Biochemist: A methionine near the end of the target's last helix sits in the site we are looking at. The protein is a hemerythrin-like domain-containing protein from Micromonosporaceae, and the binder is a nanobody.

The target sequence is: MEAFQTIVSPDIVDVLRAEHLRIRQLCDDVRDQKRGALAALRHAVHLHQLGESAVAHPAVRNSGPAGDAIARACQAQGAELERTVTELERRGFDDGLAAVNRALLDHVTRQERDEFPLLRRHVSTQRLHMMSGTMHDVRVMAG

The starting nanobody is: EVQLVESGGGVVQPGGSLRLSCVASRILDGLNLMAWYRQTPGNQRDWLATIINEDRRLYADSVKGRFTVSRDNAKNTVYLQMNSLRPEDTALYYCRDLLNQYWGQGTLVTVSS

Folding the sequences together gives this model.
Amino acid sequence: MEAFQTIVSPDIVDVLRAEHLRIRQLCDDVRDQKRGALAALRHAVHLHQLGESAVAHPAVRNSGPAGDAIARACQAQGAELERTVTELERRGFDDGLAAVNRALLDHVTRQERDEFPLLRRHVSTQRLHMMSGTMHDVRVMAG
Amino acid sequence: EVQLVESGGGVVQPGGSLRLSCVASRILDGLNLMAWYRQTPGNQRDWLATIINEDRRLYADSVKGRFTVSRDNAKNTVYLQMNSLRPEDTALYYCRDLLNQYWGQGTLVTVSS
């Protein structure tokens, strides 16, 4: 097919889905006690939630009352995910990791089934691509 | 079509303060993701501060502790409070709607004796 210039760059949904896969892999790395995995997991979850809160959830809320409810639910599940990661060591790896895995499953399932399709339906293709750039910029600003 | 209009720039002595305002000509997505930049001649625009929703504020190291970004949704306005101004803060200051990618026209701040 076409060269780089004609292939559509990842939009914000593509980026967030890839982050879901990476976060899942990092959870497996923590389970397997790989060096640095927990720090990487904390960082990835933090940036994931920051990006969603700054860019994705507001756009979905603006789609109407149904979108508002979906975005609020996804935001709450994302906050729960971040909380479980923060508390992982305190609860012990077995119980802490089980809590993280459940929170991740809940968040990913809700977003991919409900939030992301609405985002693509409500927001133009051009704006979805601009939003991925904006999310990157906000993450850089946050350090 | 949306326009962002900055105001409040002027001439001030080192150590002084100014408050810049950025008014949207119509309601944007609740002003949820707004930023301030500045530009000196021959340079790229430098990011200064970002306000996210009601409660999260991010600052560049060069202005942290001296500048404060805030928002008044009733007035459709974002502010940049600049304290302890230095000659190197002399620049054209812009607000930006990061979510919708709109820029204001800029307001000039000059810090000199």

How should I read the results?

Structural biologist: Structures and outcomes alike are computed, with each effect coming from a comparison of modelled interfaces rather than a measurement. Each trial makes one mutation in the incumbent, the best design so far. Numbering is sequential along each chain, not by an antibody scheme.

Biochemist: What does asparagine 53 to phenylalanine, in CDR2, do?

Structural biologist: Predicted affinity is much lower. Asn53 only grazes the target's Ser53, Pro58 and Arg61. The variant has no reliable binding pose, so the cause is unclear.

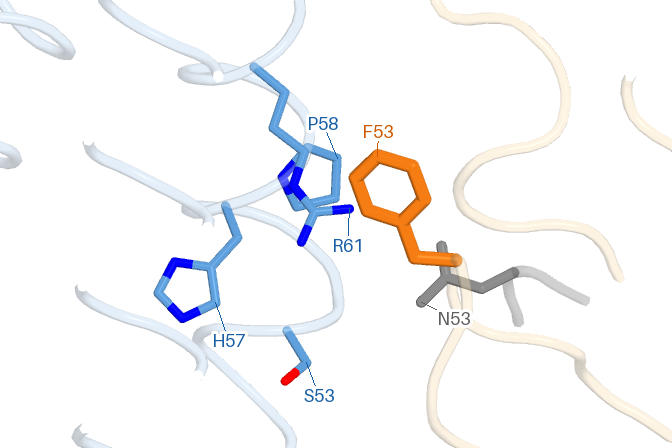
Asparagine 53 to phenylalanine, with the old side chain gray, the new one orange, and target Ser53, His57, Pro58 and Arg61 blue. Here and below, any dashes link polar atoms that lie close in one sampled model; only those that persist from model to model count as bonds in the text.

Biochemist: And leucine 33 to tyrosine, in CDR1?

Structural biologist: That gives far lower predicted affinity. Leu33 rests against the target's Ala54 and Val138. The variant's placement is uncertain, but a hydroxyl may be unwelcome on that nonpolar surface.

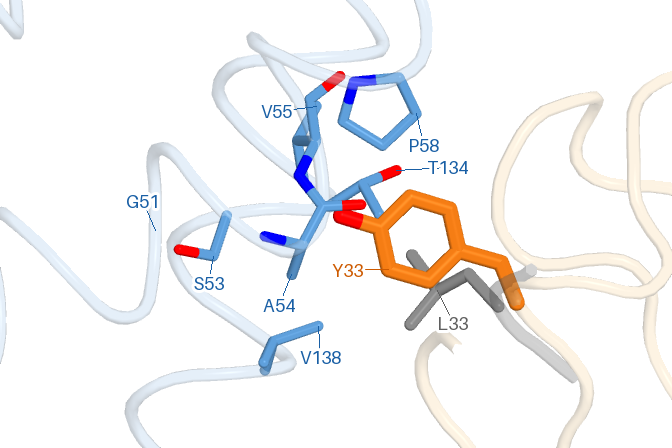
Leucine 33 to tyrosine, overlaid on the earlier pose, near target Ala54, Val55 and Val138.

Biochemist: What about threonine 50 to isoleucine, in CDR2?

Structural biologist: Predicted affinity is again much lower. Thr50 just brushes the target's Met141. Isoleucine might seem a natural partner for methionine, yet no dependable pose emerges.

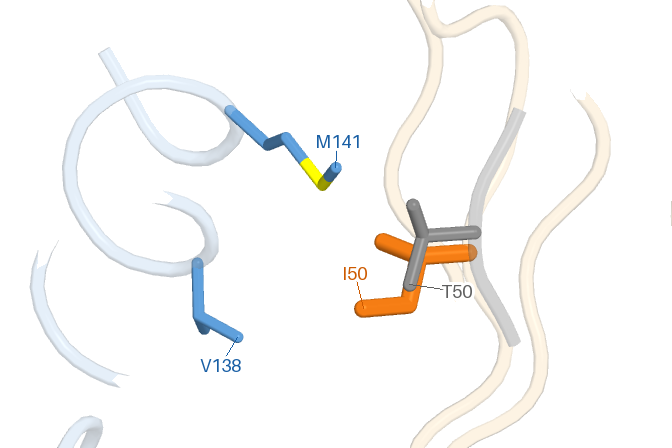
Threonine 50 to isoleucine, beside target Val138 and Met141.

Biochemist: And threonine 50 to alanine?

Structural biologist: Predicted affinity is lower, though less drastically, and the pose is again uncertain. Both replacements remove the hydroxyl, which may matter, but the faint contact with Met141 cannot explain the losses.

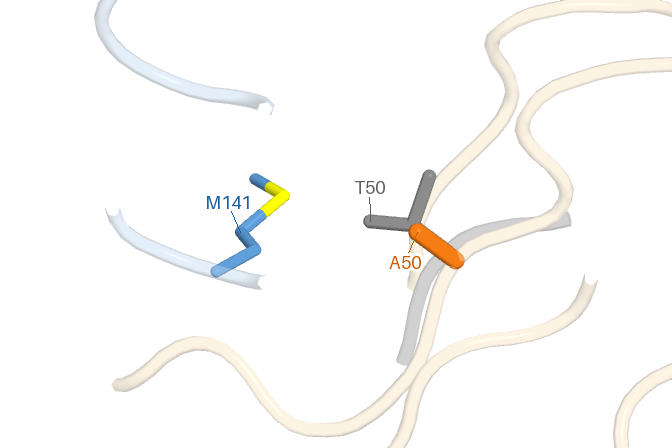
Threonine 50 to alanine, beside target Met141.

Biochemist: How does leucine 58 to phenylalanine fare, also in CDR2?

Structural biologist: It has much lower predicted affinity. Leu58 lies against the target's Met141 and Ala142. A rigid ring may fit there poorly, though no trustworthy pose confirms that.

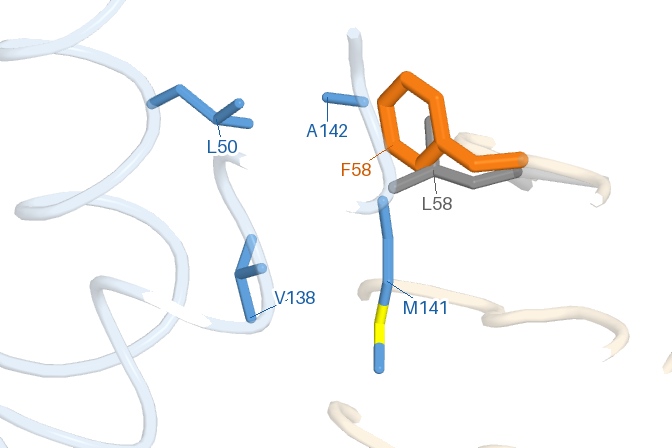
Leucine 58 to phenylalanine, near target Leu50, Met141 and Ala142.

Biochemist: In CDR3, what comes of leucine 98 to methionine?

Structural biologist: Predicted affinity is higher, and this becomes the incumbent. Leu98 touches the target's Met141, while Met98 reaches Thr134 as well. A longer, unbranched chain probably follows the helix surface more closely.

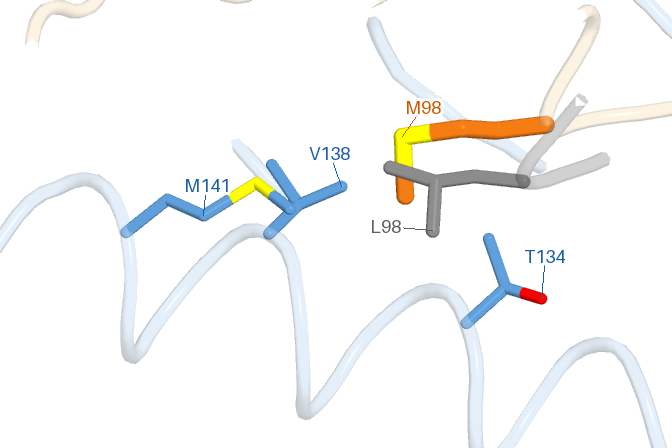
Leucine 98 to methionine, with target Thr134, Val138 and Met141.

Biochemist: With Met98 in place, what about leucine 33 to phenylalanine?

Structural biologist: Predicted affinity is about the same, so Leu33 stays. The ring keeps the target's Ala54 and Val138 and adds Val55, Thr134 and Met141. The binder's Thr50 and Met98 gain packing too, but its Asn53 loses a hydrogen bond to the backbone of target Ser53. Gains and losses may cancel.

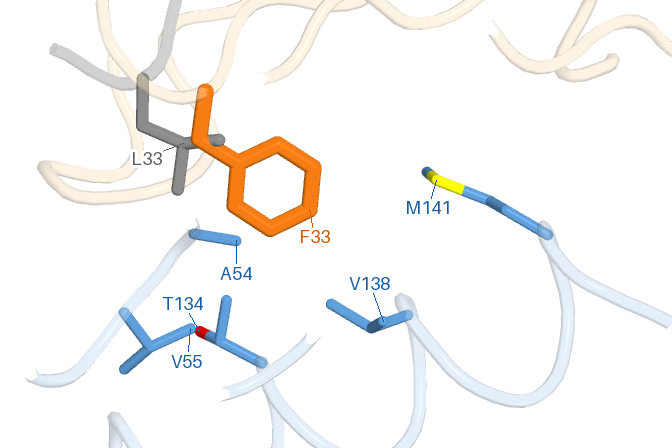
Leucine 33 to phenylalanine, among target Ala54, Val55, Thr134, Val138 and Met141.

Biochemist: And leucine 58 to lysine?

Structural biologist: Predicted affinity ends up far lower, with no convincing pose. A charge probably suits the target's Met141 and Ala142 badly. Given the phenylalanine result, both shape and nonpolar character seem to matter.

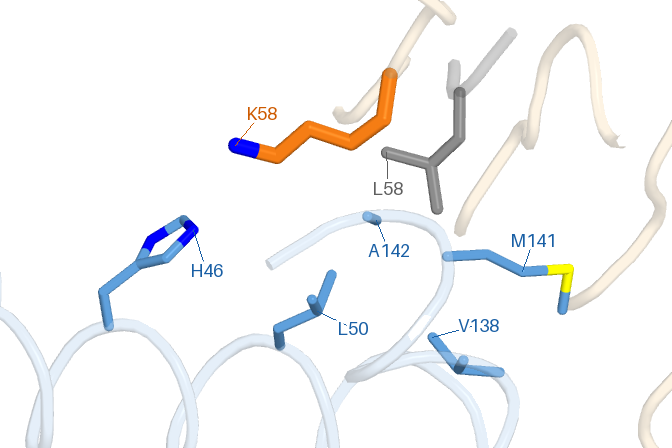
Leucine 58 to lysine, near target Leu50, Met141 and Ala142.

Biochemist: What does leucine 99 to tryptophan do in CDR3?

Structural biologist: It leaves predicted affinity essentially unchanged, and is not kept. Leu99 only skims the target's Val55, Pro58 and Arg127 here. Trp99 settles against Val55, Ala59, Arg127 and Met131, with a backbone hydrogen bond to Arg127. Those extra contacts bring no clear benefit.

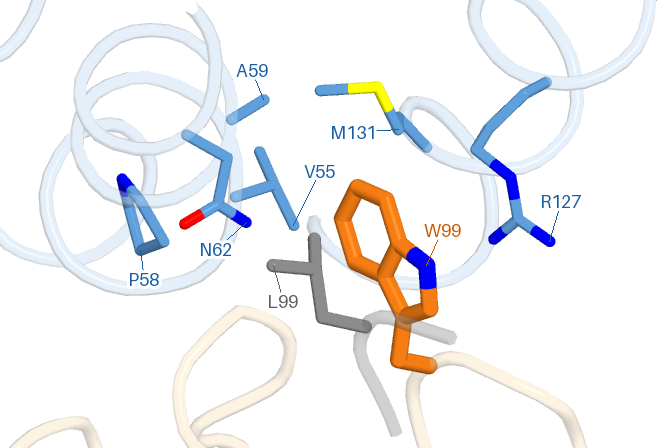
Leucine 99 to tryptophan, with target Val55, Ala59, Arg127 and Met131.

Biochemist: How about leucine 33 to glutamate?

Structural biologist: Much lower predicted affinity follows. The variant cannot be placed reliably, but burying a carboxylate against the target's Ala54 and Val138 should cost hydration with nothing in return.

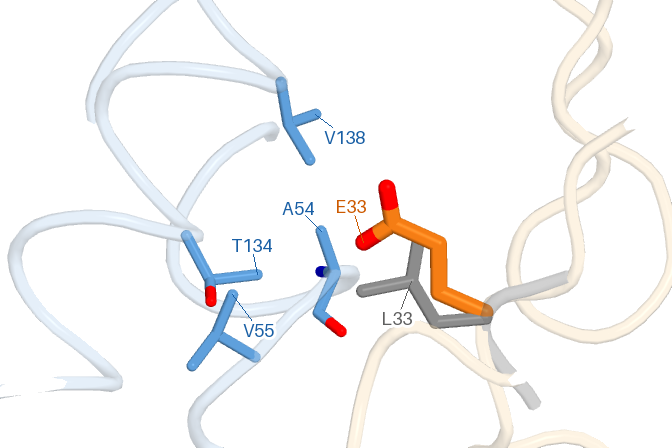
Leucine 33 to glutamate, overlaid on the earlier pose, near target Ala54 and Val138.

Biochemist: What about asparagine 53 to phenylalanine again, now alongside Met98?

Structural biologist: Predicted affinity is much lower here too. This time there is a pose: the ring lies on the target's His57, Pro58 and Arg61, but Asn53's hydrogen bond to the backbone of target Ser53 is gone. The packing apparently does not repay that loss.

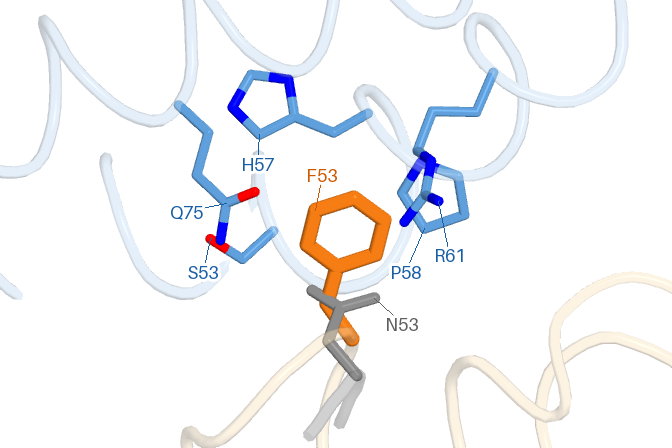
Asparagine 53 to phenylalanine, with target Ser53, His57, Pro58 and Arg61.

Biochemist: And asparagine 53 to tryptophan?

Structural biologist: This one has higher predicted affinity and becomes the incumbent. Trp53 gives up the same hydrogen bond and covers His57, Pro58 and Arg61, but also reaches the target's Ala71, Arg72 and Gln75. The binder's Glu54 gains a salt bridge with Arg72. The larger ring spans two helices, which may be why it differs from phenylalanine.

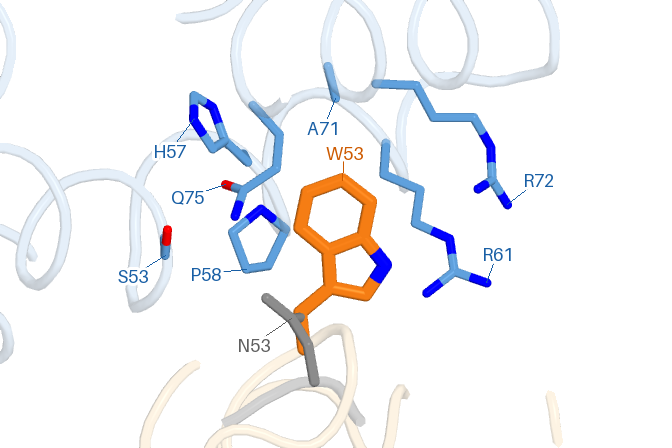
Asparagine 53 to tryptophan, with target His57, Pro58, Arg61, Ala71, Arg72 and Gln75.

Biochemist: In CDR1, what happens with aspartate 29 to phenylalanine?

Structural biologist: Predicted affinity is higher, so Phe29 joins Trp53 and Met98. Asp29 initially pairs with the target's Asn62 and Arg127, but has no stable contact in the incumbent it is compared with here. Phe29 lies across Arg61, Asn62, Gly64 and Pro65, where a helix gives way to a loop, and the binder's Glu54 gains a salt bridge with Arg61. Glycine and proline plausibly offer a good seat for a flat ring.

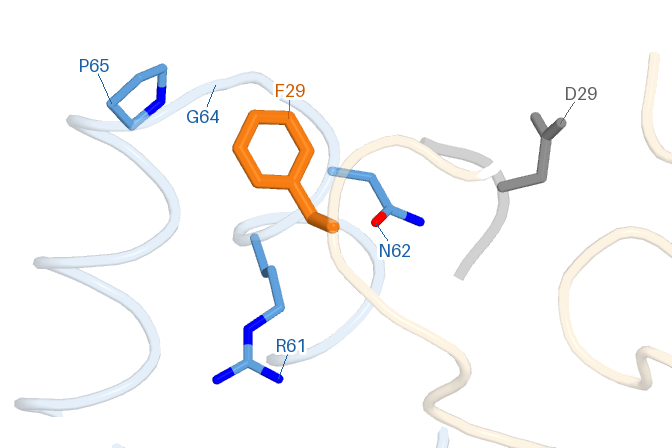
Aspartate 29 to phenylalanine, the old binder overlaid on the new pose, with target Arg61, Asn62, Gly64 and Pro65.

Biochemist: What of leucine 99 to tyrosine?

Structural biologist: Predicted affinity is far lower. Leu99 now rests on the target's Val55 and Pro58. Tyr99 trades both for Ala59, keeping the backbone hydrogen bond to Arg127. The binder's Leu33 also loses Ala54, and its Leu58 loses Met141. Tryptophan kept Val55 in an earlier incumbent, so the trouble may be this ring's fit rather than bulk alone.

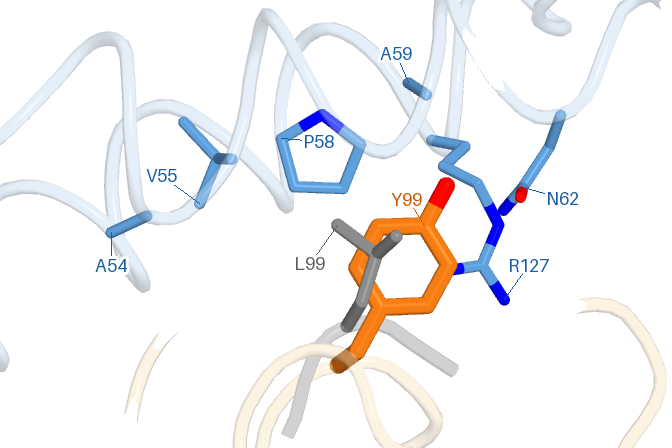
Leucine 99 to tyrosine, with target Val55, Pro58, Ala59 and Arg127.

Biochemist: And isoleucine 52 to leucine, in CDR2?

Structural biologist: Predicted affinity hardly moves, and Ile52 stays. Both isomers sit against the target's Ser53 and Ala54, so branching seems unimportant. The binder's Asn32 gains a hydrogen bond to Asn62, while Glu54 loses its bridge to Arg61.

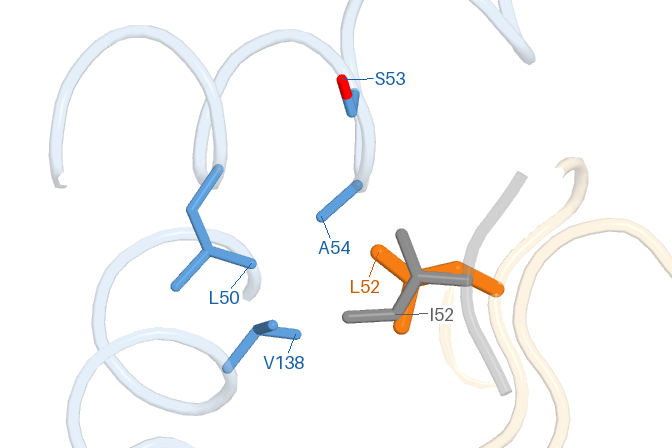
Isoleucine 52 to leucine, against target Ser53 and Ala54.

Biochemist: How does leucine 33 to valine turn out?

Structural biologist: With much lower predicted affinity. Valine touches the target's Ala54 but no longer Val138. The binder's Met98 gains a backbone hydrogen bond to Thr134, but Leu99 loses Pro58 and Glu54 loses Arg61. Position 33 seems to need a nonpolar side chain long enough to span both helices, as leucine and phenylalanine do.

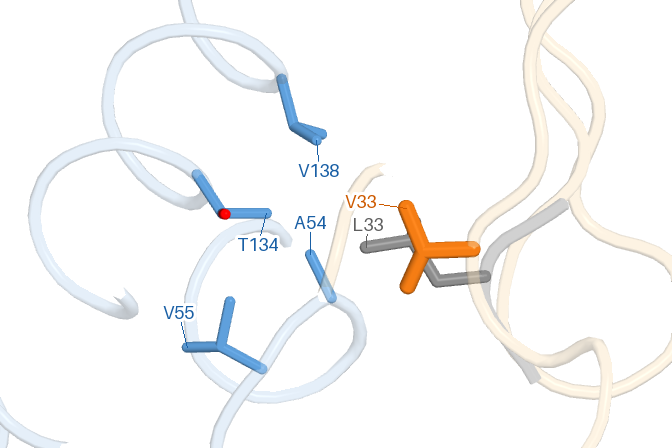
Leucine 33 to valine, between target Ala54 and Val138.

Biochemist: What does arginine 56 to glycine do in CDR2?

Structural biologist: Predicted affinity is lower. Arg56 leans on the target's Leu50, presumably through its hydrocarbon stem, whereas glycine makes no lasting contact and may loosen the loop. Glu54's bridge to Arg61 also goes, though that happens with Leu52 at no net cost.

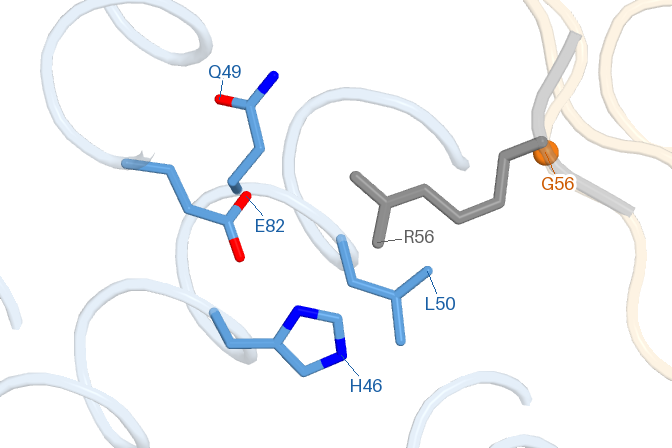
Arginine 56 to glycine, near target His46, Gln49, Leu50 and Glu82.

Biochemist: And asparagine 32 to tyrosine, in CDR1?

Structural biologist: Predicted affinity comes out far lower. Asn32 touches the target's Pro58 and hydrogen-bonds to Arg61. Tyrosine keeps only the Pro58 contact, and the binder's Leu99 loses its own hold on that proline. The small amide probably supplies a bond that the ring cannot, without crowding its neighbors.

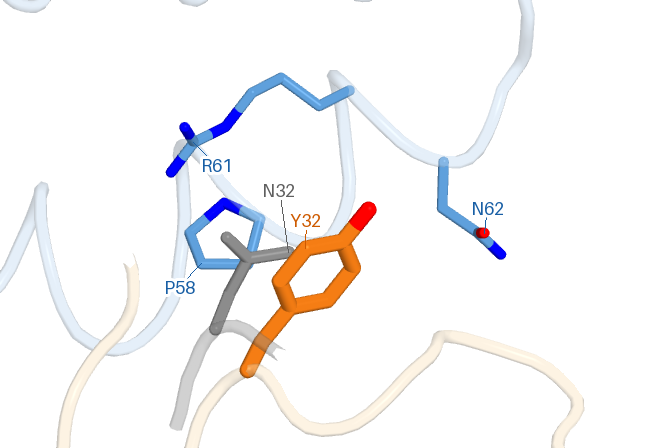
Asparagine 32 to tyrosine, with target Pro58, Arg61 and Asn62.

Biochemist: Which design is best overall?

Structural biologist: The one with leucine 98 to methionine, asparagine 53 to tryptophan and aspartate 29 to phenylalanine. Its predicted affinity is far higher than the starting nanobody's, and its interface is modelled with confidence.

Its sequence is: EVQLVESGGGVVQPGGSLRLSCVASRILFGLNLMAWYRQTPGNQRDWLATIIWEDRRLYADSVKGRFTVSRDNAKNTVYLQMNSLRPEDTALYYCRDMLNQYWGQGTLVTVSS

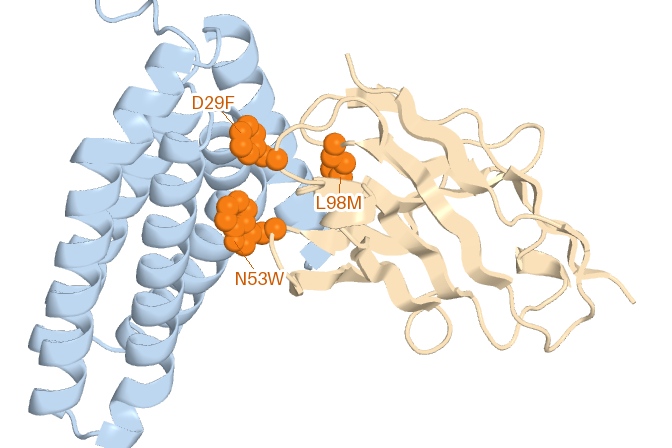
The whole final complex, target pale blue and binder pale orange, with the side chains changed from the start as orange spheres.

Biochemist: So what does this target want from a binder?

Structural biologist: The predictions favor a nonpolar center. The binder's Leu33 spans the target's Ala54 and Val138, while Trp47, Leu58 and a flexible Met98 gather around target Met141. Ile52 covers the target's Ser53 and Ala54, Leu99 its Val55 and Pro58, and Arg56 its Leu50.

Beside that center, they favor tryptophan at binder position 53, reaching from the target's His57 to Gln75, and phenylalanine at 29, over its Arg61 to Pro65. The binder's Asn32 and Glu54 give target Arg61 polar partners, and Gln101 hydrogen-bonds to target Thr134.

In the binder, they disfavor charge at 33 or 58, shortening 33 or 56, tyrosine at 32, 33 or 99, phenylalanine at 53 or 58, and isoleucine or alanine in place of Thr50. Extra contacts alone do not ensure higher predicted affinity.